The target is a nuclear transport factor 2 family protein from Bradyrhizobium.

Target sequence: MLKALFASASLAALALATPARAQEAKHDAEKLAVAYQDCVGKHDAACVASLYSKEGVQINPGGVFSDLKATYEKSFKDGTDHIVIRVSHVQPLSNDLVVADGDTDIFIKNDKGETKKVTMF

Starting minibinder sequence: GNPRFRFLFAISPKDEGTYDAPLNIFFFPFDDEDEYDEFEEMIEKKLENKFPDSEKIIKILVRFFLEI

Backbone model:
């Protein structure tokens, strides 16, 4: 009886630690996403680049880009106005590394000054 | 389905409101399997041994694409 209750308490303690760890990681990922949105919305390429580590890169269908300031300067010249990032899942890989994924809406201003969401189809 | 732009961030959380992003990946949706395979091959080739934990990140990327 009492030994089974102690085992249950041990399992409860493990479960509580797991949700708290995942919530911290999601919070950090969402803070990065907010910072990213703010830098892009200001059209500040140096600001966006500052969110990457020294070895940081962006990867997209066009390739791997390490000069993030130049990449975003071109993006803003081409009409990128702002983005909306929605974090869906967060997975800690180690004590020092978290992977987050989700969806992004990209909004581009055309020559008439109208801002439209980019759709691929 | 409907096309969506997706992202994958690899981040290094730090103390109190700071963060560090060794890798940020933005994906564009693909309409056909050949485009997806070409993109996957490019990612694996370009990321191989490039960063700490690159093998873990590549494995997550491959799994992530399979779930699209």
């Amino acid at each position: 009886m009492l030994k089974a209750l102690f085992a249950s308490a041990s399992l409860a303690a493990l479960a509580l630690a797991t949700p708290a760890r995942a919530q911290e990681a999601k919070h950090d990922a969402e803070k990065l996403a907010v910072a990213y949105q703010d830098c892009v919305g200001k059209h500040d390429a140096a600001c966006v680049a500052s969110l990457y580590s020294k070895e940081g890169v962006q990867i997209n269908p066009g390739g791997v880009f390490s000069d993030l300031k130049a990449t975003y300067e071109k993006s803003f010249k081409d009409g990128t106005d702002h983005i909306v990032i929605r974090v869906s899942h967060v997975q800690p890989l180690s004590n020092d590394l978290v992977v987050a994924d989700g969806d992004t809406d990209i909004f581009i201003k055309n020559d008439k000054g109208e801002t439209k969401k980019v759709t691929m189809f | 389905g409907n096309p969506r732009f997706r992202f994958l961030f690899a981040i290094s959380p730090k103390d109190e409101g700071t963060y560090d992003a060794p890798l940020n990946i933005f994906f564009f949706p693909f309409d056909d399997e050949d485009e997806y395979d070409e993109f996957e091959e490019m990612i694996e080739k370009k990321l191989e041994n490039k960063f700490p934990d690159s093998e873990k990140i590549i494995k997550i990327l491959v799994r992530f694409f399979l779930e699209i």

Every structure and binding outcome described here comes from computational prediction, not measurement.

## Variant 1: p.Phe26Gln

Phe26, in the binder's second strand, had no assignable contacts because the starting design could not be placed reliably on the target. The p.Phe26Gln substitution left predicted binding essentially unchanged. Placement remained uncertain, and the starting sequence stayed as the working design.

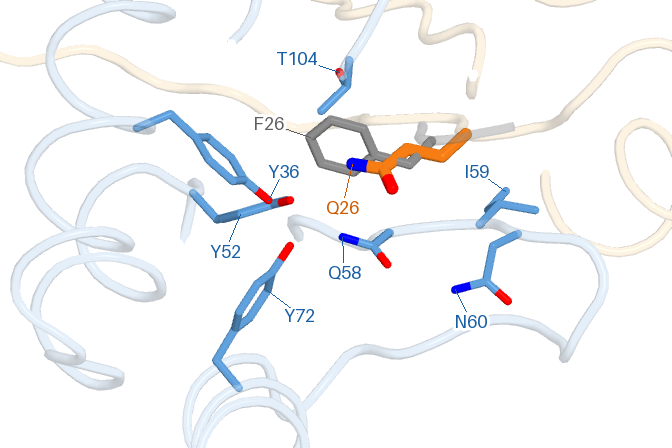
p.Phe26Gln with target Gln58, Ile59 and Asn60, showing the old side chain in gray, the new one in orange and target residues in blue. These views use one predicted model apiece and draw its polar contacts as dashes; the text goes by what most predictions agree on, which may be fewer bonds.

## Variant 2: p.Phe5Leu

Phe5, in the binder's first strand, likewise had no established partners. The p.Phe5Leu variant was dropped, as it was predicted to bind worse. A smaller hydrophobic surface may have hurt, but without a dependable pose there were no contacts to explain the result.

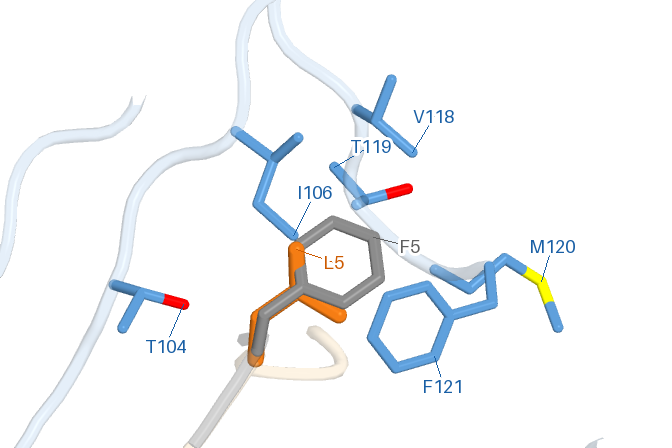
p.Phe5Leu with target Thr104, Ile106 and Val118 to Phe121.

## Variant 3: p.Pro22Ala

Pro22 sat in the binder's second strand, its contacts also unknown. With p.Pro22Ala, the binder ended up binding better in the model, and this became the working design. A credible pose emerged, with Ala22 hydrogen bonded backbone to backbone with target Val57. Proline lacks an amide hydrogen and fits poorly in strands, so removing it probably helped the two proteins pair up.

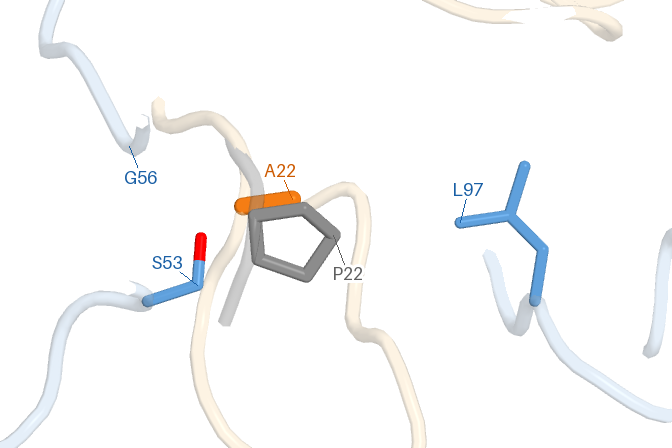
p.Pro22Ala with target Ser53, Gly56 and Leu97.

## Variant 4: p.Ala10Glu

Ala10, in the binder's first strand, only grazed target Leu97 and Val98. The p.Ala10Glu substitution greatly weakened predicted binding and was discarded. The pose became unreliable, perhaps because a longer, charged side chain did not fit beside these nonpolar residues.

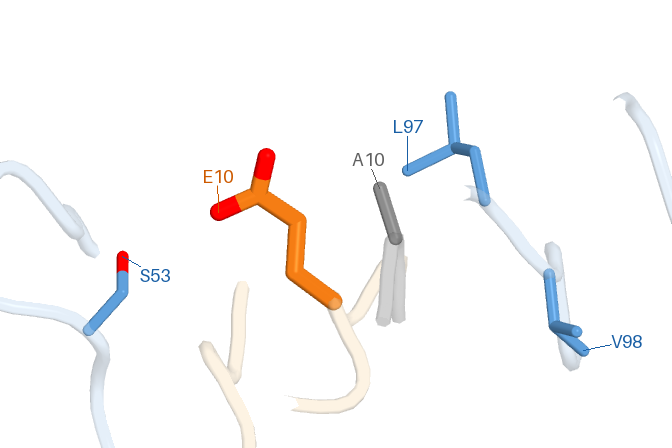
p.Ala10Glu overlaid on the earlier pose, with target Ser53, Leu97 and Val98.

## Variant 5: p.Ala21Lys

Ala21, in the binder's second strand, formed backbone hydrogen bonds with target Leu51 and Ser53 and rested against Tyr52. The p.Ala21Lys variant was rejected for poorer predicted binding. It had no dependable placement, suggesting that a positive charge was unwelcome in this largely hydrophobic spot.

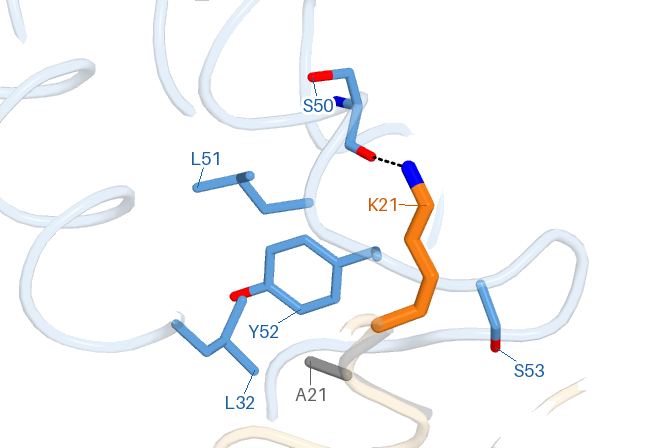
p.Ala21Lys with target Leu32, Leu51, Tyr52 and Ser53.

## Variant 6: p.Lys50Asn

Lys50, in a binder loop, hydrogen bonded to the backbone of target Glu55. As for p.Lys50Asn, the binder came out binding far worse in the prediction, so lysine stayed. The model no longer settled on a pose. Asparagine may have been too short to make the same bond.

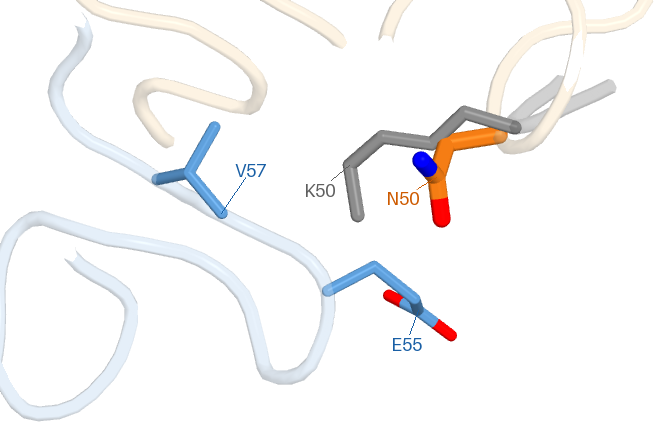
p.Lys50Asn with target Glu55 and Val57.

## Variant 7: p.Phe28Ser

The binder's loop residue Phe28 lay against target Thr119, Met120 and Phe121. The p.Phe28Ser substitution weakened computed binding and was not kept. Docking became uncertain, probably because a small, polar serine could not cover the patch that the ring had.

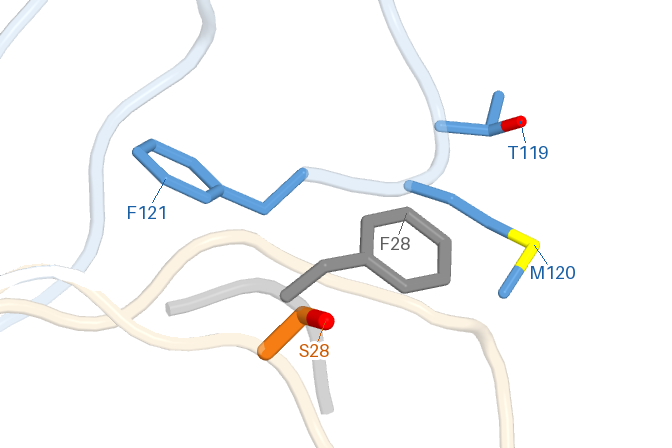
p.Phe28Ser with target Thr119, Met120 and Phe121.

## Variant 8: p.Phe7Leu

Phe7, in the binder's first strand, touched target Ile85 to Val87 and Asp101 to Asp103, and shared a backbone hydrogen bond with Gly102. The p.Phe7Leu variant was dropped, with worse predicted binding. No reliable pose remained. Hydrophobicity alone seemed insufficient here, where a broad ring could span neighboring target strands.

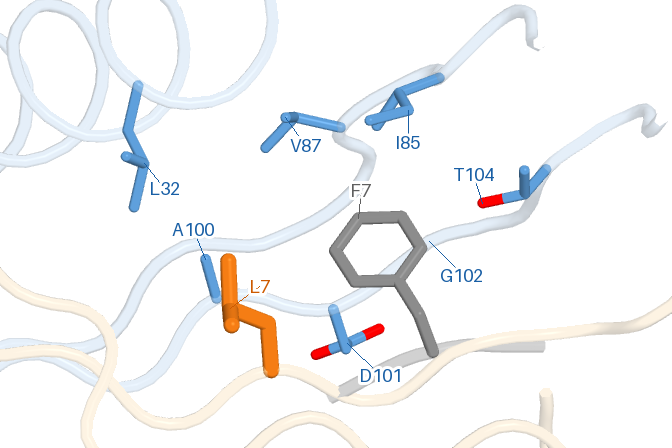
p.Phe7Leu overlaid on the earlier pose, with target Ile85, Val87, Asp101 and Gly102.

## Variant 9: p.Leu23Arg

Leu23, in the binder's second strand, leaned on target Ile59. With p.Leu23Arg, the binder ended up with much poorer modelled binding, and leucine was retained. The variant could not be placed with confidence, plausibly because arginine brought bulk and charge into a nonpolar contact.

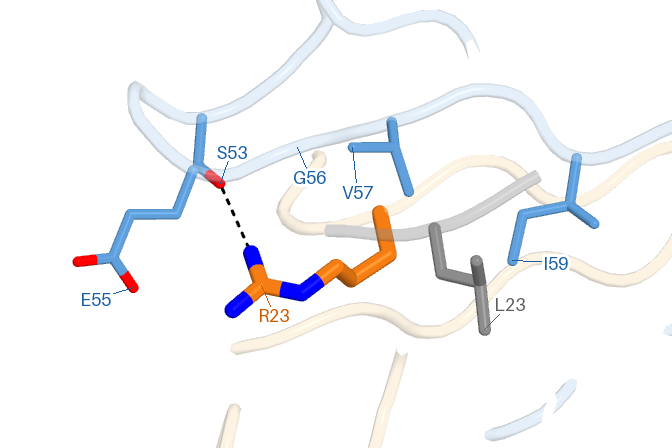
p.Leu23Arg with target Glu55, Val57 and Ile59.

## Variant 10: p.Ala21Ile

Binder Ala21 still touched target Tyr52 and paired with the backbone of Leu51 and Ser53. The p.Ala21Ile substitution greatly strengthened predicted binding and joined the working design.

Ile21 kept those interactions and extended its packing to target Leu32, Tyr36 and Leu51. Elsewhere, some contacts were lost, while binder Leu8 reached target Asp101 and Ile11 reached Val98. Isoleucine favors strands and probably filled a hydrophobic pocket that alanine left partly empty. Lysine's earlier result suggested that added size had to be nonpolar.

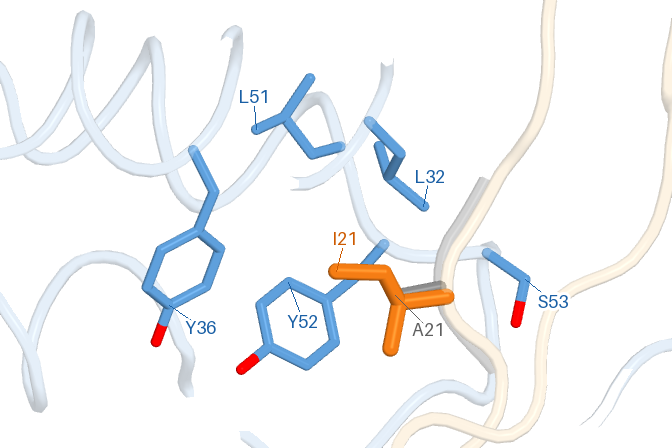
p.Ala21Ile with target Leu32, Tyr36, Leu51 and Tyr52.

## Variant 11: p.Pro13Lys

Pro13, in the binder's first strand, touched target Asp96. The p.Pro13Lys variant was set aside because it was expected to bind worse. Lys13 kept the contact and added a backbone hydrogen bond, but no salt bridge. Meanwhile, binder Lys50 lost its bond to target Glu55, and binder Phe51 and Ile58 left Leu97. Those losses may have outweighed the gains.

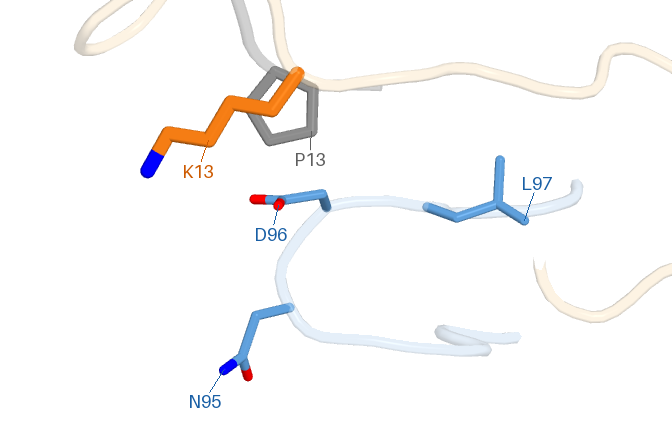
p.Pro13Lys with target Asn95, Asp96 and Leu97.

## Variant 12: p.Asp20Ser

Asp20, in the binder's second strand, rested against target Tyr52 and Ser53. As for p.Asp20Ser, the binder ended up binding less well in the model, so aspartate stayed. Ser20 touched only Ser53, and binder Lys50 again lost its bond to target Glu55. Aspartate's shape or charge may have helped position this stretch.

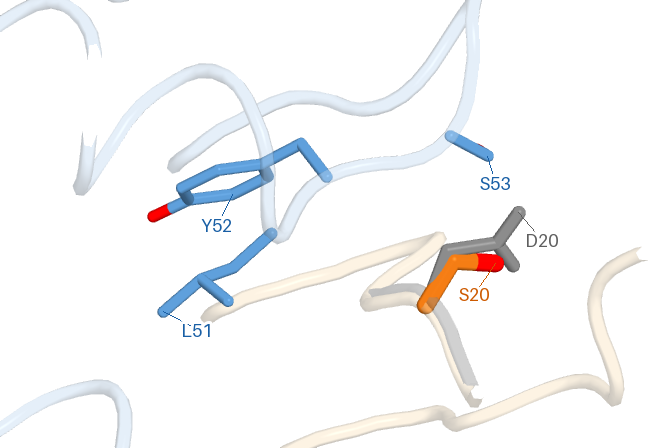
p.Asp20Ser with target Leu51, Tyr52 and Ser53.

## Variant 13: p.Leu8Tyr

Leu8, in the binder's first strand, contacted target Val99 and Asp101. The p.Leu8Tyr substitution sharply weakened predicted binding and was discarded. Tyr8 kept only Asp101, and the binder's contacts around target Glu55 and Leu97 were disturbed. The larger, rigid ring probably fitted poorly where leucine had nestled against valine.

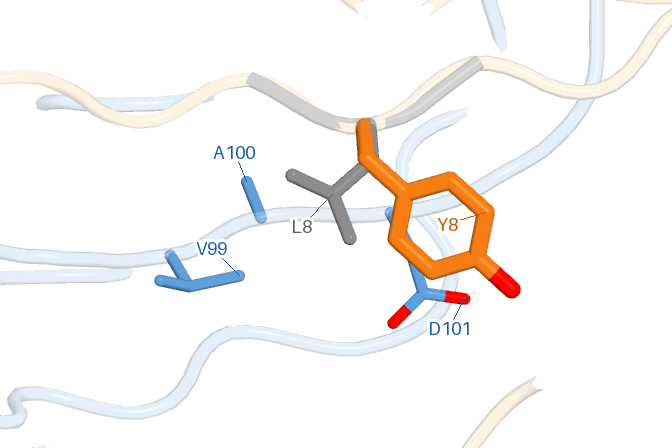
p.Leu8Tyr with target Val99, Ala100 and Asp101.

## Variant 14: p.Phe5Asn

Binder Phe5 now lay against target Thr104, Ile106 and Val118, with a backbone hydrogen bond to Thr104. The p.Phe5Asn variant was dropped, with far worse predicted binding. Asn5 kept Thr104, touched Thr119 and hydrogen bonded to the Val118 backbone, but gave up packing with Ile106 and Val118. Together with the leucine result, this suggested that the site preferred a large aromatic surface.

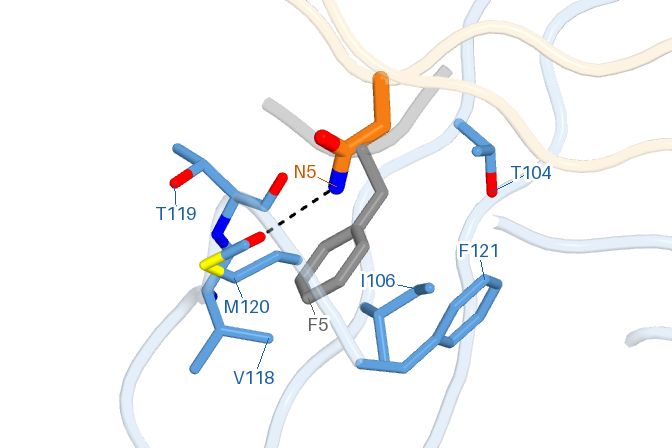
p.Phe5Asn with target Thr104, Ile106, Val118 and Thr119.

## Variant 15: p.Ile43Val

Ile43, in the binder's first helix, pressed against target Ile59. With p.Ile43Val, the binder came out much weaker in computed binding, and isoleucine was retained. Val43 only brushed Ile59, and contacts shifted elsewhere, including loss of the bond from binder Lys50 to target Glu55. Removing just one carbon apparently loosened a snug fit.

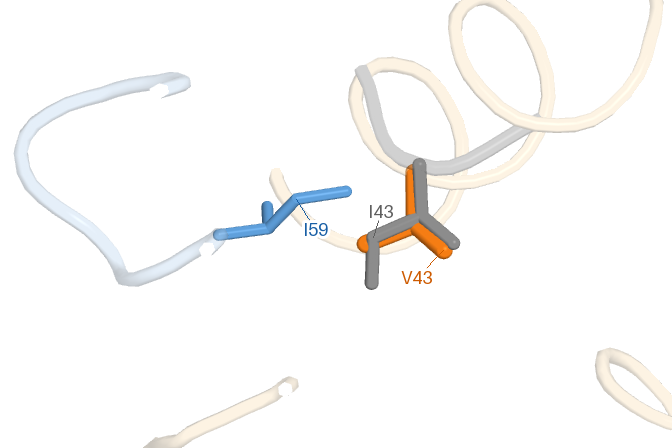
p.Ile43Val with target Ile59.

## Variant 16: p.Tyr19Gln

Tyr19, in the binder's second strand, lay against target Asp28 and hydrogen bonded to it. The p.Tyr19Gln substitution greatly weakened predicted binding and was not kept. Gln19 found no lasting partner, the pose shifted, and binder Phe9 lost target Tyr36. Glutamine can also hydrogen bond, so tyrosine's reach and ring probably mattered.

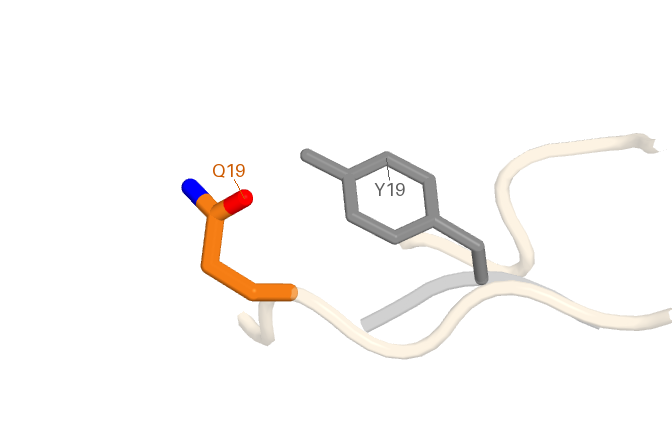
p.Tyr19Gln with the earlier binder overlaid on the variant's pose, with no target residue near enough to draw.

## Variant 17: p.Ile57Thr

Ile57, in the binder's second helix, touched target Leu93. The p.Ile57Thr variant was predicted to bind better and became the working design. Thr57 still touched Leu93, so the local contact did not explain the gain. Binder Phe5 regained target Phe121, Phe7 regained Arg86, and Ile21 added a hydrogen bond with Ser53. The smaller residue may have let the binder settle more closely.

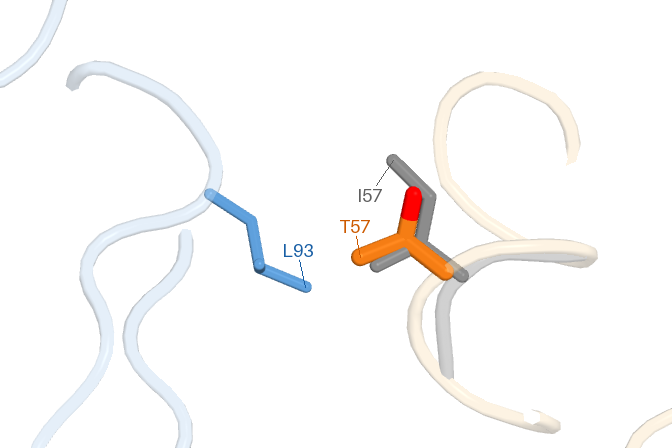
p.Ile57Thr with target Leu93.

## Variant 18: p.Phe26Gln

Binder Phe26 now paired with the backbone of target Ile59 and rested on Ile106. As for p.Phe26Gln in this background, the binder ended up with far worse predicted binding, so phenylalanine stayed. Gln26 kept the backbone bond but traded Ile106 for Gln58 and Asn60, while binder Phe5 lost packing with target Thr104 and Phe121. The same substitution had probably looked neutral earlier because there was no settled interface to disrupt.

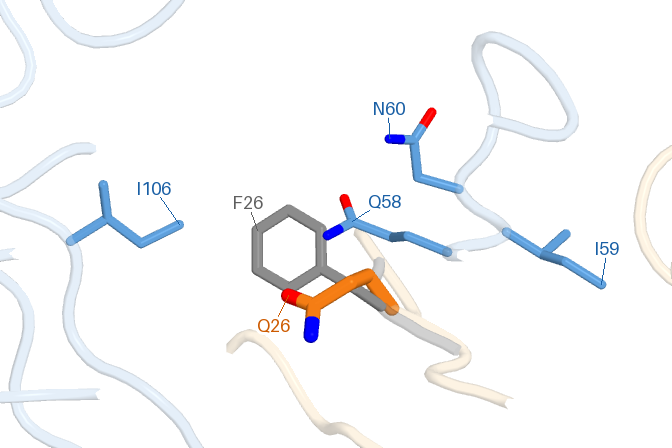
p.Phe26Gln with target Gln58, Ile59, Asn60 and Ile106.

## Variant 19: p.Asp20Val

Binder Asp20 at this point touched only target Ser53. The p.Asp20Val substitution severely weakened predicted binding and was discarded. No trustworthy pose remained, which such a modest contact did not explain. Since serine also fared worse, aspartate's charge or its effect on the binder's backbone may have mattered.

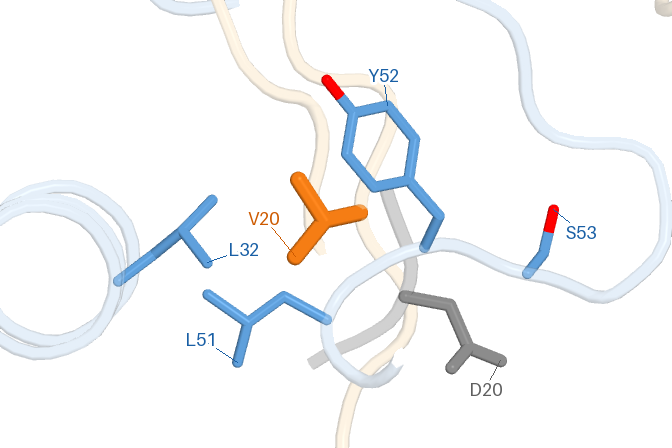
p.Asp20Val overlaid on the earlier pose, with target Leu51, Tyr52 and Ser53.

## The resulting design

The best design carried p.Ala21Ile/p.Pro22Ala/p.Ile57Thr. It had a confidently modelled interface and was predicted to bind far better than the start.

Final sequence: GNPRFRFLFAISPKDEGTYDIALNIFFFPFDDEDEYDEFEEMIEKKLENKFPDSEKTIKILVRFFLEI

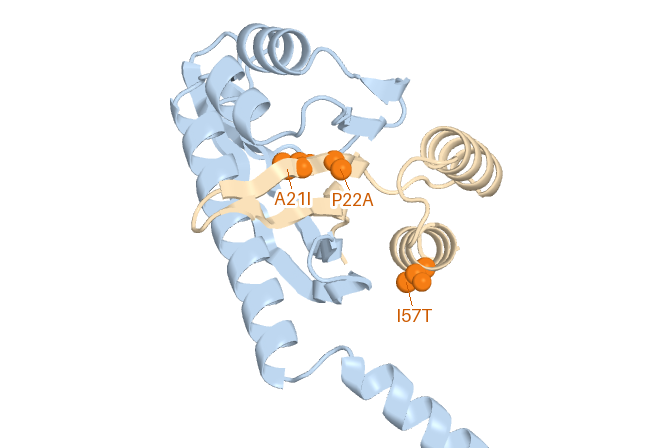
The final complex, with the target in pale blue, the binder in pale orange and the substituted side chains as orange spheres.

## What this target wants

The predictions favored a binder that pairs backbones with the target along two strands. Binder residues 5 to 11 ran along target Thr104 to Val98, and residues 21 to 26 along target Leu51 to Ile59, where alanine served better than proline at binder position 22.

They also favored closely fitted hydrophobic side chains: binder Ile21 among target Leu32, Tyr36, Leu51 and Tyr52, binder Leu23 and Ile43 against target Ile59, and binder Leu8 against target Val99. Aromatic rings were preferred at binder positions 5, 7, 26 and 28, and tyrosine at 19. Among the binder's polar residues, Asp20 and Lys50 were worth keeping, and threonine outperformed isoleucine at 57.

The changes to avoid, according to the models, were introducing charge at binder positions 10, 21 or 23, shrinking the aromatics or Ile43, putting a bulky ring at 8, and swapping Pro13 for lysine. An extra hydrogen bond, at position 5 or 13, did not make up for lost packing.